# Mutating a nanobody against a phage gp6-like connector protein

The target is a phage gp6-like head-tail connector protein from Planctomycetia, and the binder is a 125-residue nanobody.

Target sequence: MGLEVVTPAAVEPISVEEAKAHARILTDADDALVGVLCKAARRHVEARCNRSLAVQTYELSLHDMPAHGWPWELPRPPLVSVESIVVRGPDGSLGAVDPSAYRVVLGTPGLVAPVGAWPSAARGPAAVTVRYVAGWTPEELPEDARVALLMLVAHWYDRREPVAAGSLSEVPLAVDAPLGGIDWRTRG

Starting nanobody: QVQLVESGGGSVQAGGSLRLSCAASGYISSIYVMGWFRQAPGKEREGVAALYINVDFTYYADSVKGRFTVSLDNAKNTVYLQMNSLKPEDTALYYCAARRSGWFSSFSPGDIDYWGQGTQVTVSA

Structure prediction before any mutation:
Amino acid sequence: MGLEVVTPAAVEPISVEEAKAHARILTDADDALVGVLCKAARRHVEARCNRSLAVQTYELSLHDMPAHGWPWELPRPPLVSVESIVVRGPDGSLGAVDPSAYRVVLGTPGLVAPVGAWPSAARGPAAVTVRYVAGWTPEELPEDARVALLMLVAHWYDRREPVAAGSLSEVPLAVDAPLGGIDWRTRG
Amino acid sequence: QVQLVESGGGSVQAGGSLRLSCAASGYISSIYVMGWFRQAPGKEREGVAALYINVDFTYYADSVKGRFTVSLDNAKNTVYLQMNSLKPEDTALYYCAARRSGWFSSFSPGDIDYWGQGTQVTVSA
């Protein structure tokens, strides 16, 4: 299973100004760094909670058609829309599944279920590709998520000098409480 | 933690009906799926029906479609399984199951966070 962002967030859920105010950062000299931290905080929470905190277009690649029986849950809820489902047939040809052949349930969780049977797929890389839009707008963002993002930026800013490139250190335990309300990852 | 307590099992003749209940208590605010599994002797536990609490969606195994109905009473935190037109093949230990948030491509026992103790359903010819 592979998940890619094909259209990234146009707007970060928290602004540089908001993050500076929360962290009591009085200088403009670090604005570029704070911007990087805002993006990193969003991406960190998205991965940790299996959520999309901004409106983004994802492409999910599967090696096989979903198992018959239960509805298929799309990662990173809330689901806003399904743009396409493309299947590699047994002959290797690519075919888009007609939207009338499946039902979409929006929100949390986002679900896709076949009206009849799923078409046959040739097993292998990108045997099934789902393109979909998921995430909250900034206005929709739960306040718990906003608090968690602000706390992460403040925490990493305070420790910015010892942080190695590409390595943002441990998330403070205090972030766990606000994240409980949005957490969509429970496989332990 | 969450506790699930089943009731309503018993013995019936083929063609009969039973209604199973599963009362949930504890930290239930994080539960997004409730449903039913069953296990016949010598067989693996299989999914029967599920209800998604946050969205309007119910699911049924092919073997029970049209005969079984899953429903939820939010006020009592209780999920029901109405079983009609019962067959001897429906004989099994029935388990209430609940799942917290999560994502996966299939629904299996390994994805369940909380189980009830099970209630026996026996259908005689």

The site combines strand residues such as the target's V105, L111 and A113 with loops carrying W70, P71, E73 and W184. It is largely nonpolar, with E73 supplying a negative charge. Numbering is sequential along each chain, not an antibody scheme. Every structure and binding outcome here is computed, not measured. Each mutant is compared with its parent, the best design so far.

## G102S

In silico, the G102S mutant's affinity declines relative to the parent. This CDR3 glycine only grazes the target's E73, W184 and T186, and serine leaves no reliable pose. The loop may need glycine's flexibility in this sequence.

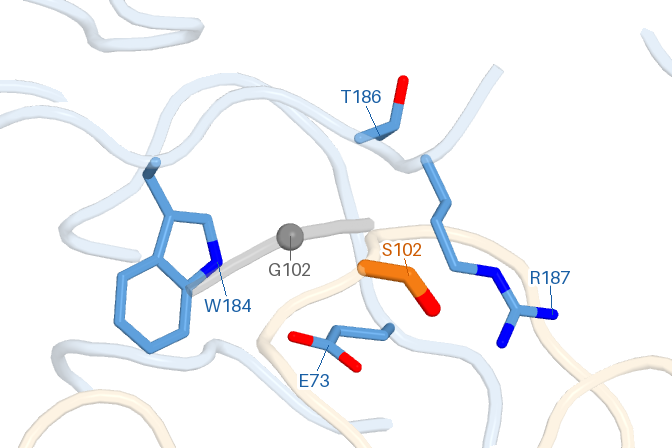
G102S near target E73, W184 and T186, with the old side chain gray, the new one orange and target residues blue. These views use one predicted model apiece and draw its polar contacts as dashes; some don't hold up in repeat predictions, and the text doesn't count them.

## W103M and F107M

With W103M and F107M in CDR3, the target is predicted to be engaged less well. W103 lies against the target's M1 and P75, whereas methionine merely brushes M1, N50 and E73. M107 keeps the contact with target W70, but the framework's D62 loses its hydrogen bond to target H68. Reduced aromatic surface may matter, though neither mutation is isolated.

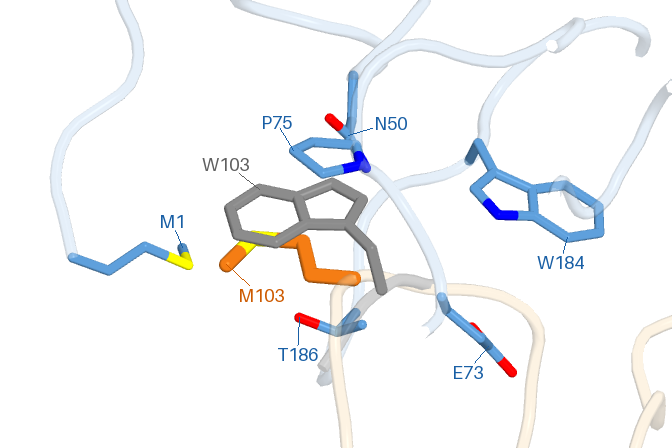
W103M beside target M1, N50, E73 and P75.

## Y59L

If the binder acquires Y59L, the complex is expected to be far less stable. Y59 in CDR2 rests against the target's G69 and W70, and the mutant has no dependable pose. A shorter, branched leucine may cover this surface poorly.

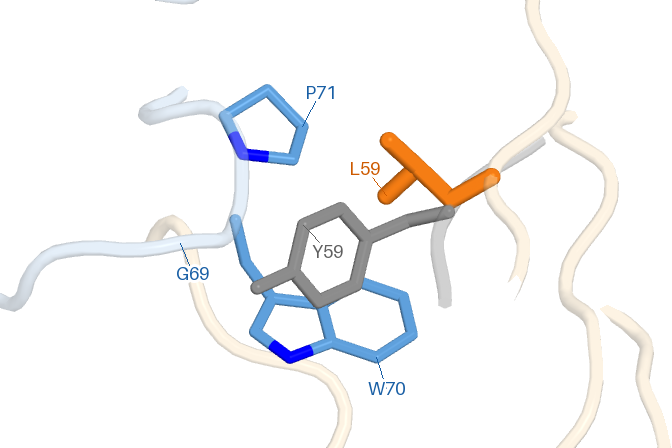
Y59L beside target G69, W70 and P71.

## V55Y

With V55Y, modelled binding drops. The CDR2 valine nestles against the target's V105 and P109, while tyrosine yields no convincing placement. The ring is plausibly too large for this spot.

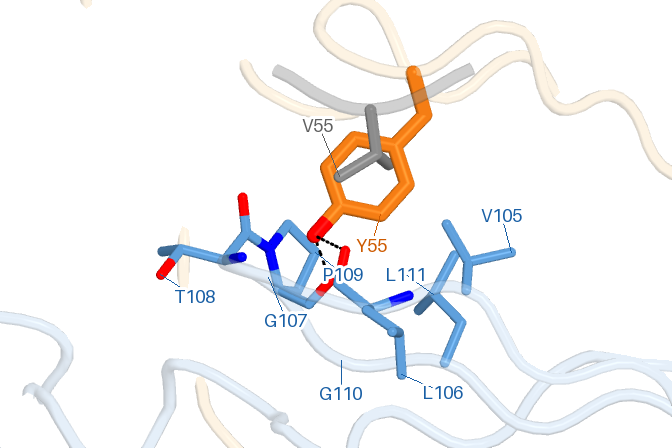
V55Y near target V105, P109 and L111.

## S106L

In silico, S106L should lower affinity sharply. This CDR3 serine just skims the target's A67, and the mutant's pose is uncertain. So light a contact doesn't explain the loss, although leucine could crowd the loop.

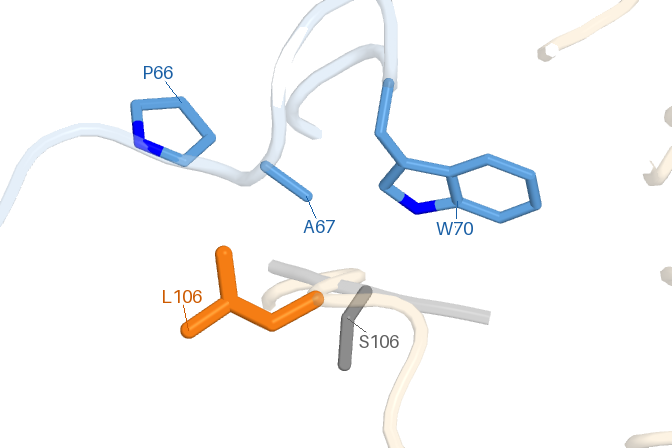
S106L near target P66, A67 and W70.

## R99Y and W103Q

In the R99Y/W103Q mutant, predicted binding is weaker than in the parent. Tyrosine cannot reproduce the salt bridge from CDR3's R99 to target E73, and glutamine lacks the ring that W103 lays against target M1 and P75. No reliable pose emerges, and either change could be responsible.

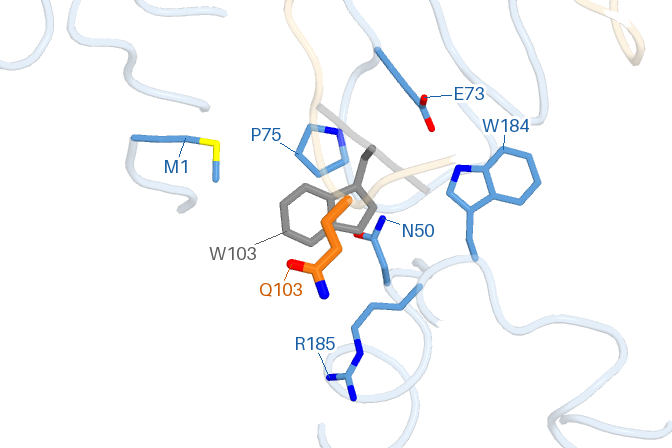
W103Q beside target M1, E73 and P75.

## G102P

The G102P mutant's computed affinity falls far below the parent's. The glycine's glancing contacts with target E73, W184 and T186 give way to an unresolved pose. Proline restricts the backbone and removes its amide hydrogen, which CDR3 may not tolerate here.

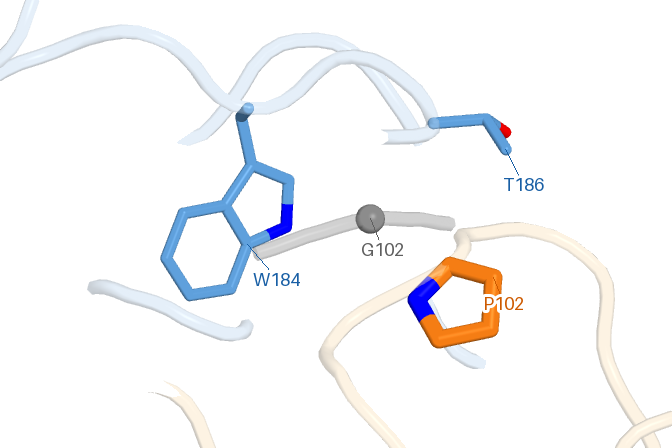
G102P near target W184 and T186.

## R99H and S101I

With R99H and S101I in place, the modelled nanobody engages the target less well. Histidine is shorter than arginine and mostly neutral, a poor substitute in the bridge to target E73. Isoleucine adds bulk where S101 meets target W184. The pose is uncertain, and the two effects can't be separated.

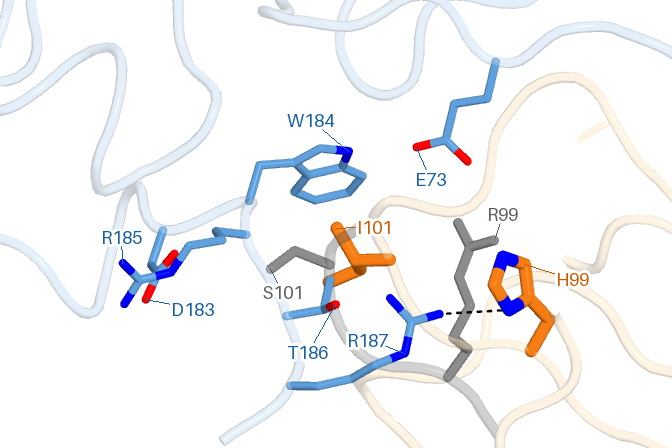
S101I and R99H near target E73, W184 and T186.

## S101D and G102S

Given S101D and G102S, the complex is predicted to be less stable. Aspartate puts a charge where serine touches target W184, and no trustworthy pose results. Since G102S alone already does worse in this parent, the aspartate's own effect is unclear.

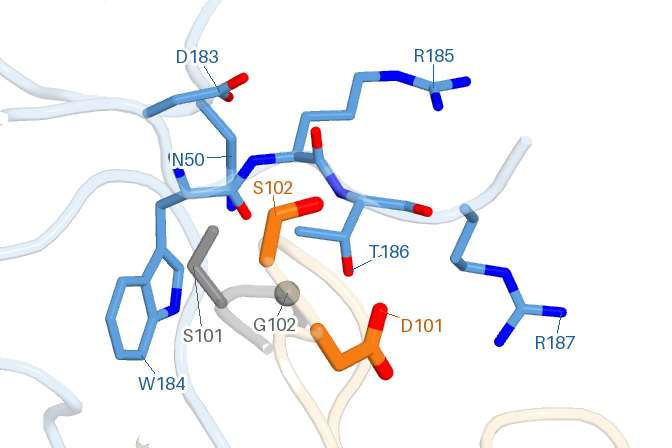
S101D and G102S, laid onto the parent's pose, near target N50, W184 and T186.

## Y59M and S101P

With Y59M and S101P, modelled binding rises, and this mutant becomes the parent. M59 keeps the contact with target W70 and trades G69 for P71, perhaps because an unbranched chain adapts where leucine cannot. P101 stays against target W184 and adds a backbone hydrogen bond to T186, so it may set CDR3 in a useful shape.

Elsewhere, the binder's F57 gains target V105 and F104 gains M1 and L60, while Y52 loses P109 and D62 loses its bond to H68. The credit belongs to the pair of mutations.

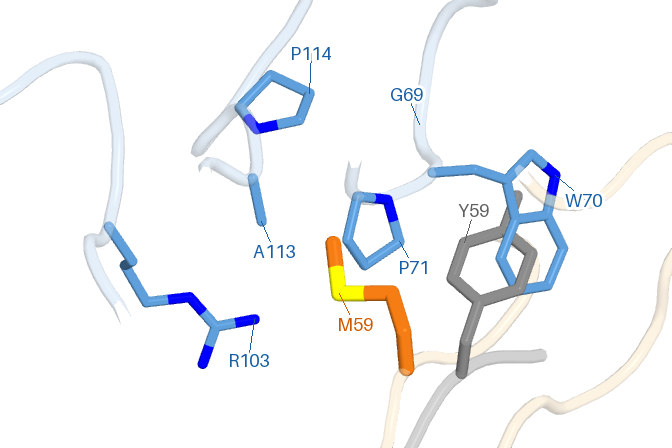
Y59M beside target W70, P71 and P114.

## G102S with M59 and P101

In silico, G102S should raise this parent's affinity, and it is carried forward. Glycine's faint contacts with target E73 and T186 are exchanged for a light touch on N50, and the binder's F104 now lies against E73. The same mutation hurts the starting design, so context matters. Possibly the neighboring proline favors a loop shape that accommodates serine.

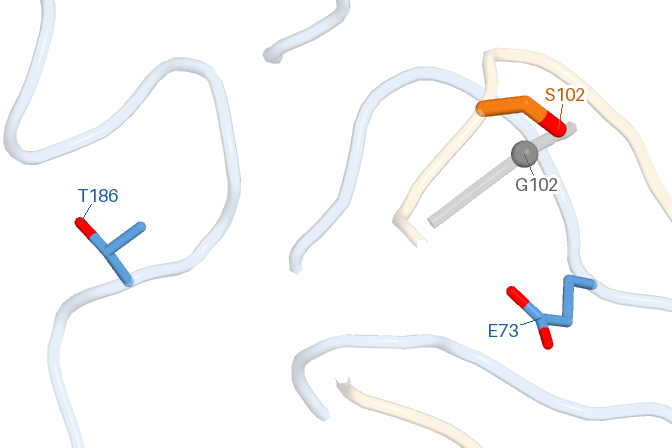
G102S near target E73 and T186.

## Y32H

In the Y32H mutant, predicted binding is stronger, making it the new parent. The CDR1 tyrosine leans on target W184. Histidine keeps that contact, adds P109 and E73, and hydrogen-bonds to E73. Its smaller, polar ring seems well suited to a spot where a carboxylate borders nonpolar side chains.

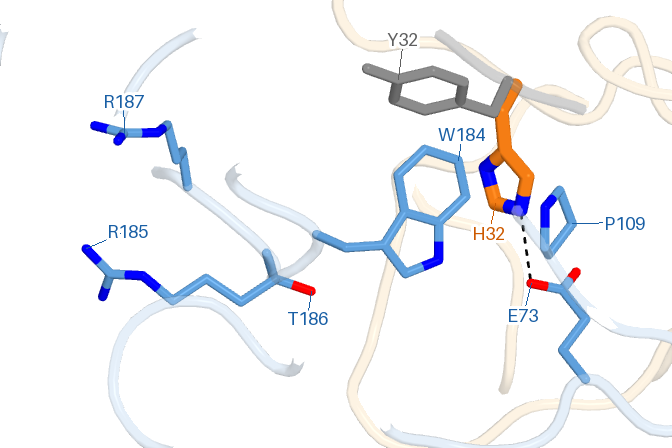
Y32H beside target E73, P109 and W184.

## P101L and S105F

The P101L/S105F mutant's computed affinity declines steeply. In the parent, P101 sits against target W184 and R185 and bonds backbone to backbone with T186, while S105 does likewise with E73. The mutant has no reliable pose. Losing proline's constraint or adding a bulky ring could each disturb these main-chain pairings.

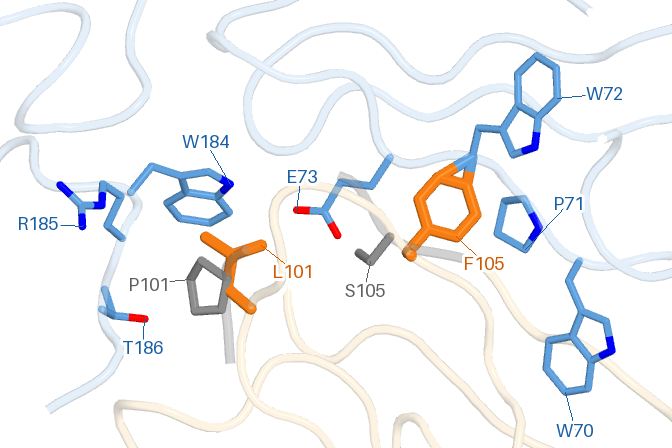
P101L and S105F near target W72, E73, W184 and T186.

## N54R

With N54R in CDR2, the target is predicted to be engaged about as well, so the parent stays. Asparagine skims the target's T108, P109 and W184, whereas arginine settles against W184. That closer contact brings no evident benefit, suggesting a peripheral position.

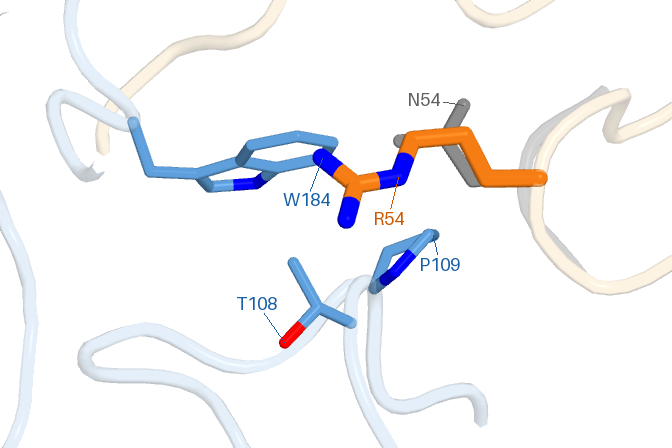
N54R near target T108, P109 and W184.

## Y52V

If the binder acquires Y52V, the complex is expected to be much less stable. The CDR2 tyrosine spans the target's P71, E73 and L111, and valine gives no convincing pose. It is probably too short to fill that space.

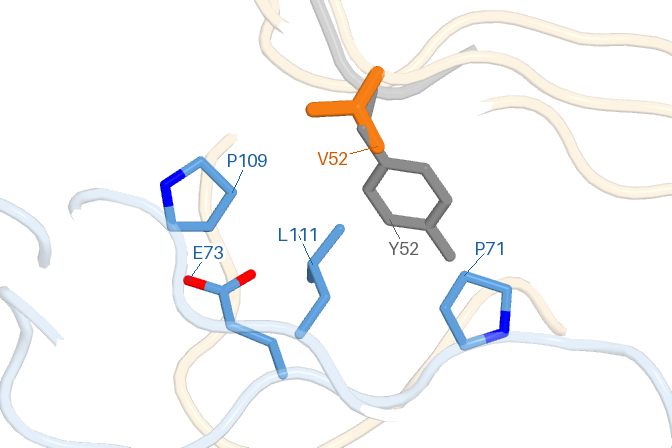
Y52V beside target P71, E73 and L111.

## F57L

With F57L, modelled binding drops. The CDR2 phenylalanine covers the target's V105, L111 and A113, while leucine only brushes these, P71 and R103. The binder's M59 also shifts from target P114 to A113. Hydrophobicity alone seems insufficient without the ring's breadth.

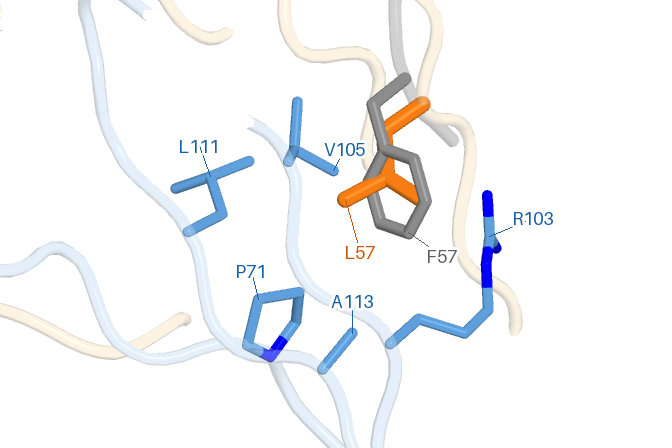
F57L beside target V105, L111 and A113.

## What the target wants from a binder

The best design carries Y32H, Y59M, S101P and G102S. It is predicted to bind far better than the starting nanobody, with a confidently modelled interface.

Final nanobody: QVQLVESGGGSVQAGGSLRLSCAASGYISSIHVMGWFRQAPGKEREGVAALYINVDFTMYADSVKGRFTVSLDNAKNTVYLQMNSLKPEDTALYYCAARRPSWFSSFSPGDIDYWGQGTQVTVSA

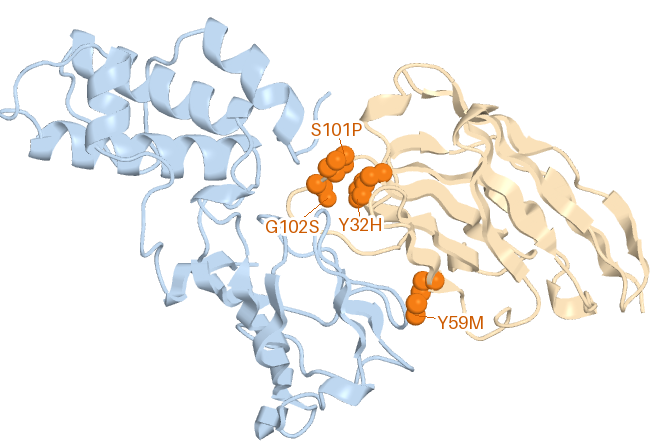
The final complex, target pale blue and binder pale orange, with side chains that differ from the start as orange spheres.

The predictions favor a CDR2 fitted closely to the target's nonpolar surface: aromatic rings at 52 and 57, compact V55 against V105 and P109, and flexible M59 against W70, P71 and P114. Around target E73, they favor a hydrogen-bonding H32 and retention of the R99 salt bridge, though R99 is only ever changed alongside another residue.

In CDR3, the models favor P101 followed by S102, with backbone bonds from P101 to target T186, S102 to N50 and S105 to E73. The binder's R100 and S106 bond to the target backbone at R187 and P71. Aromatic side chains complete the surface, with W103 against target N50, F107 against W70, and F104 among M1, L60, L62, P66, W72 and E73.

The predictions argue against trimming the rings at binder positions 52 and 57, and against tyrosine at 55, leucine at 59 or 106, and proline at 102. They also show that a mutation rejected in one parent can be worth revisiting once other residues have changed.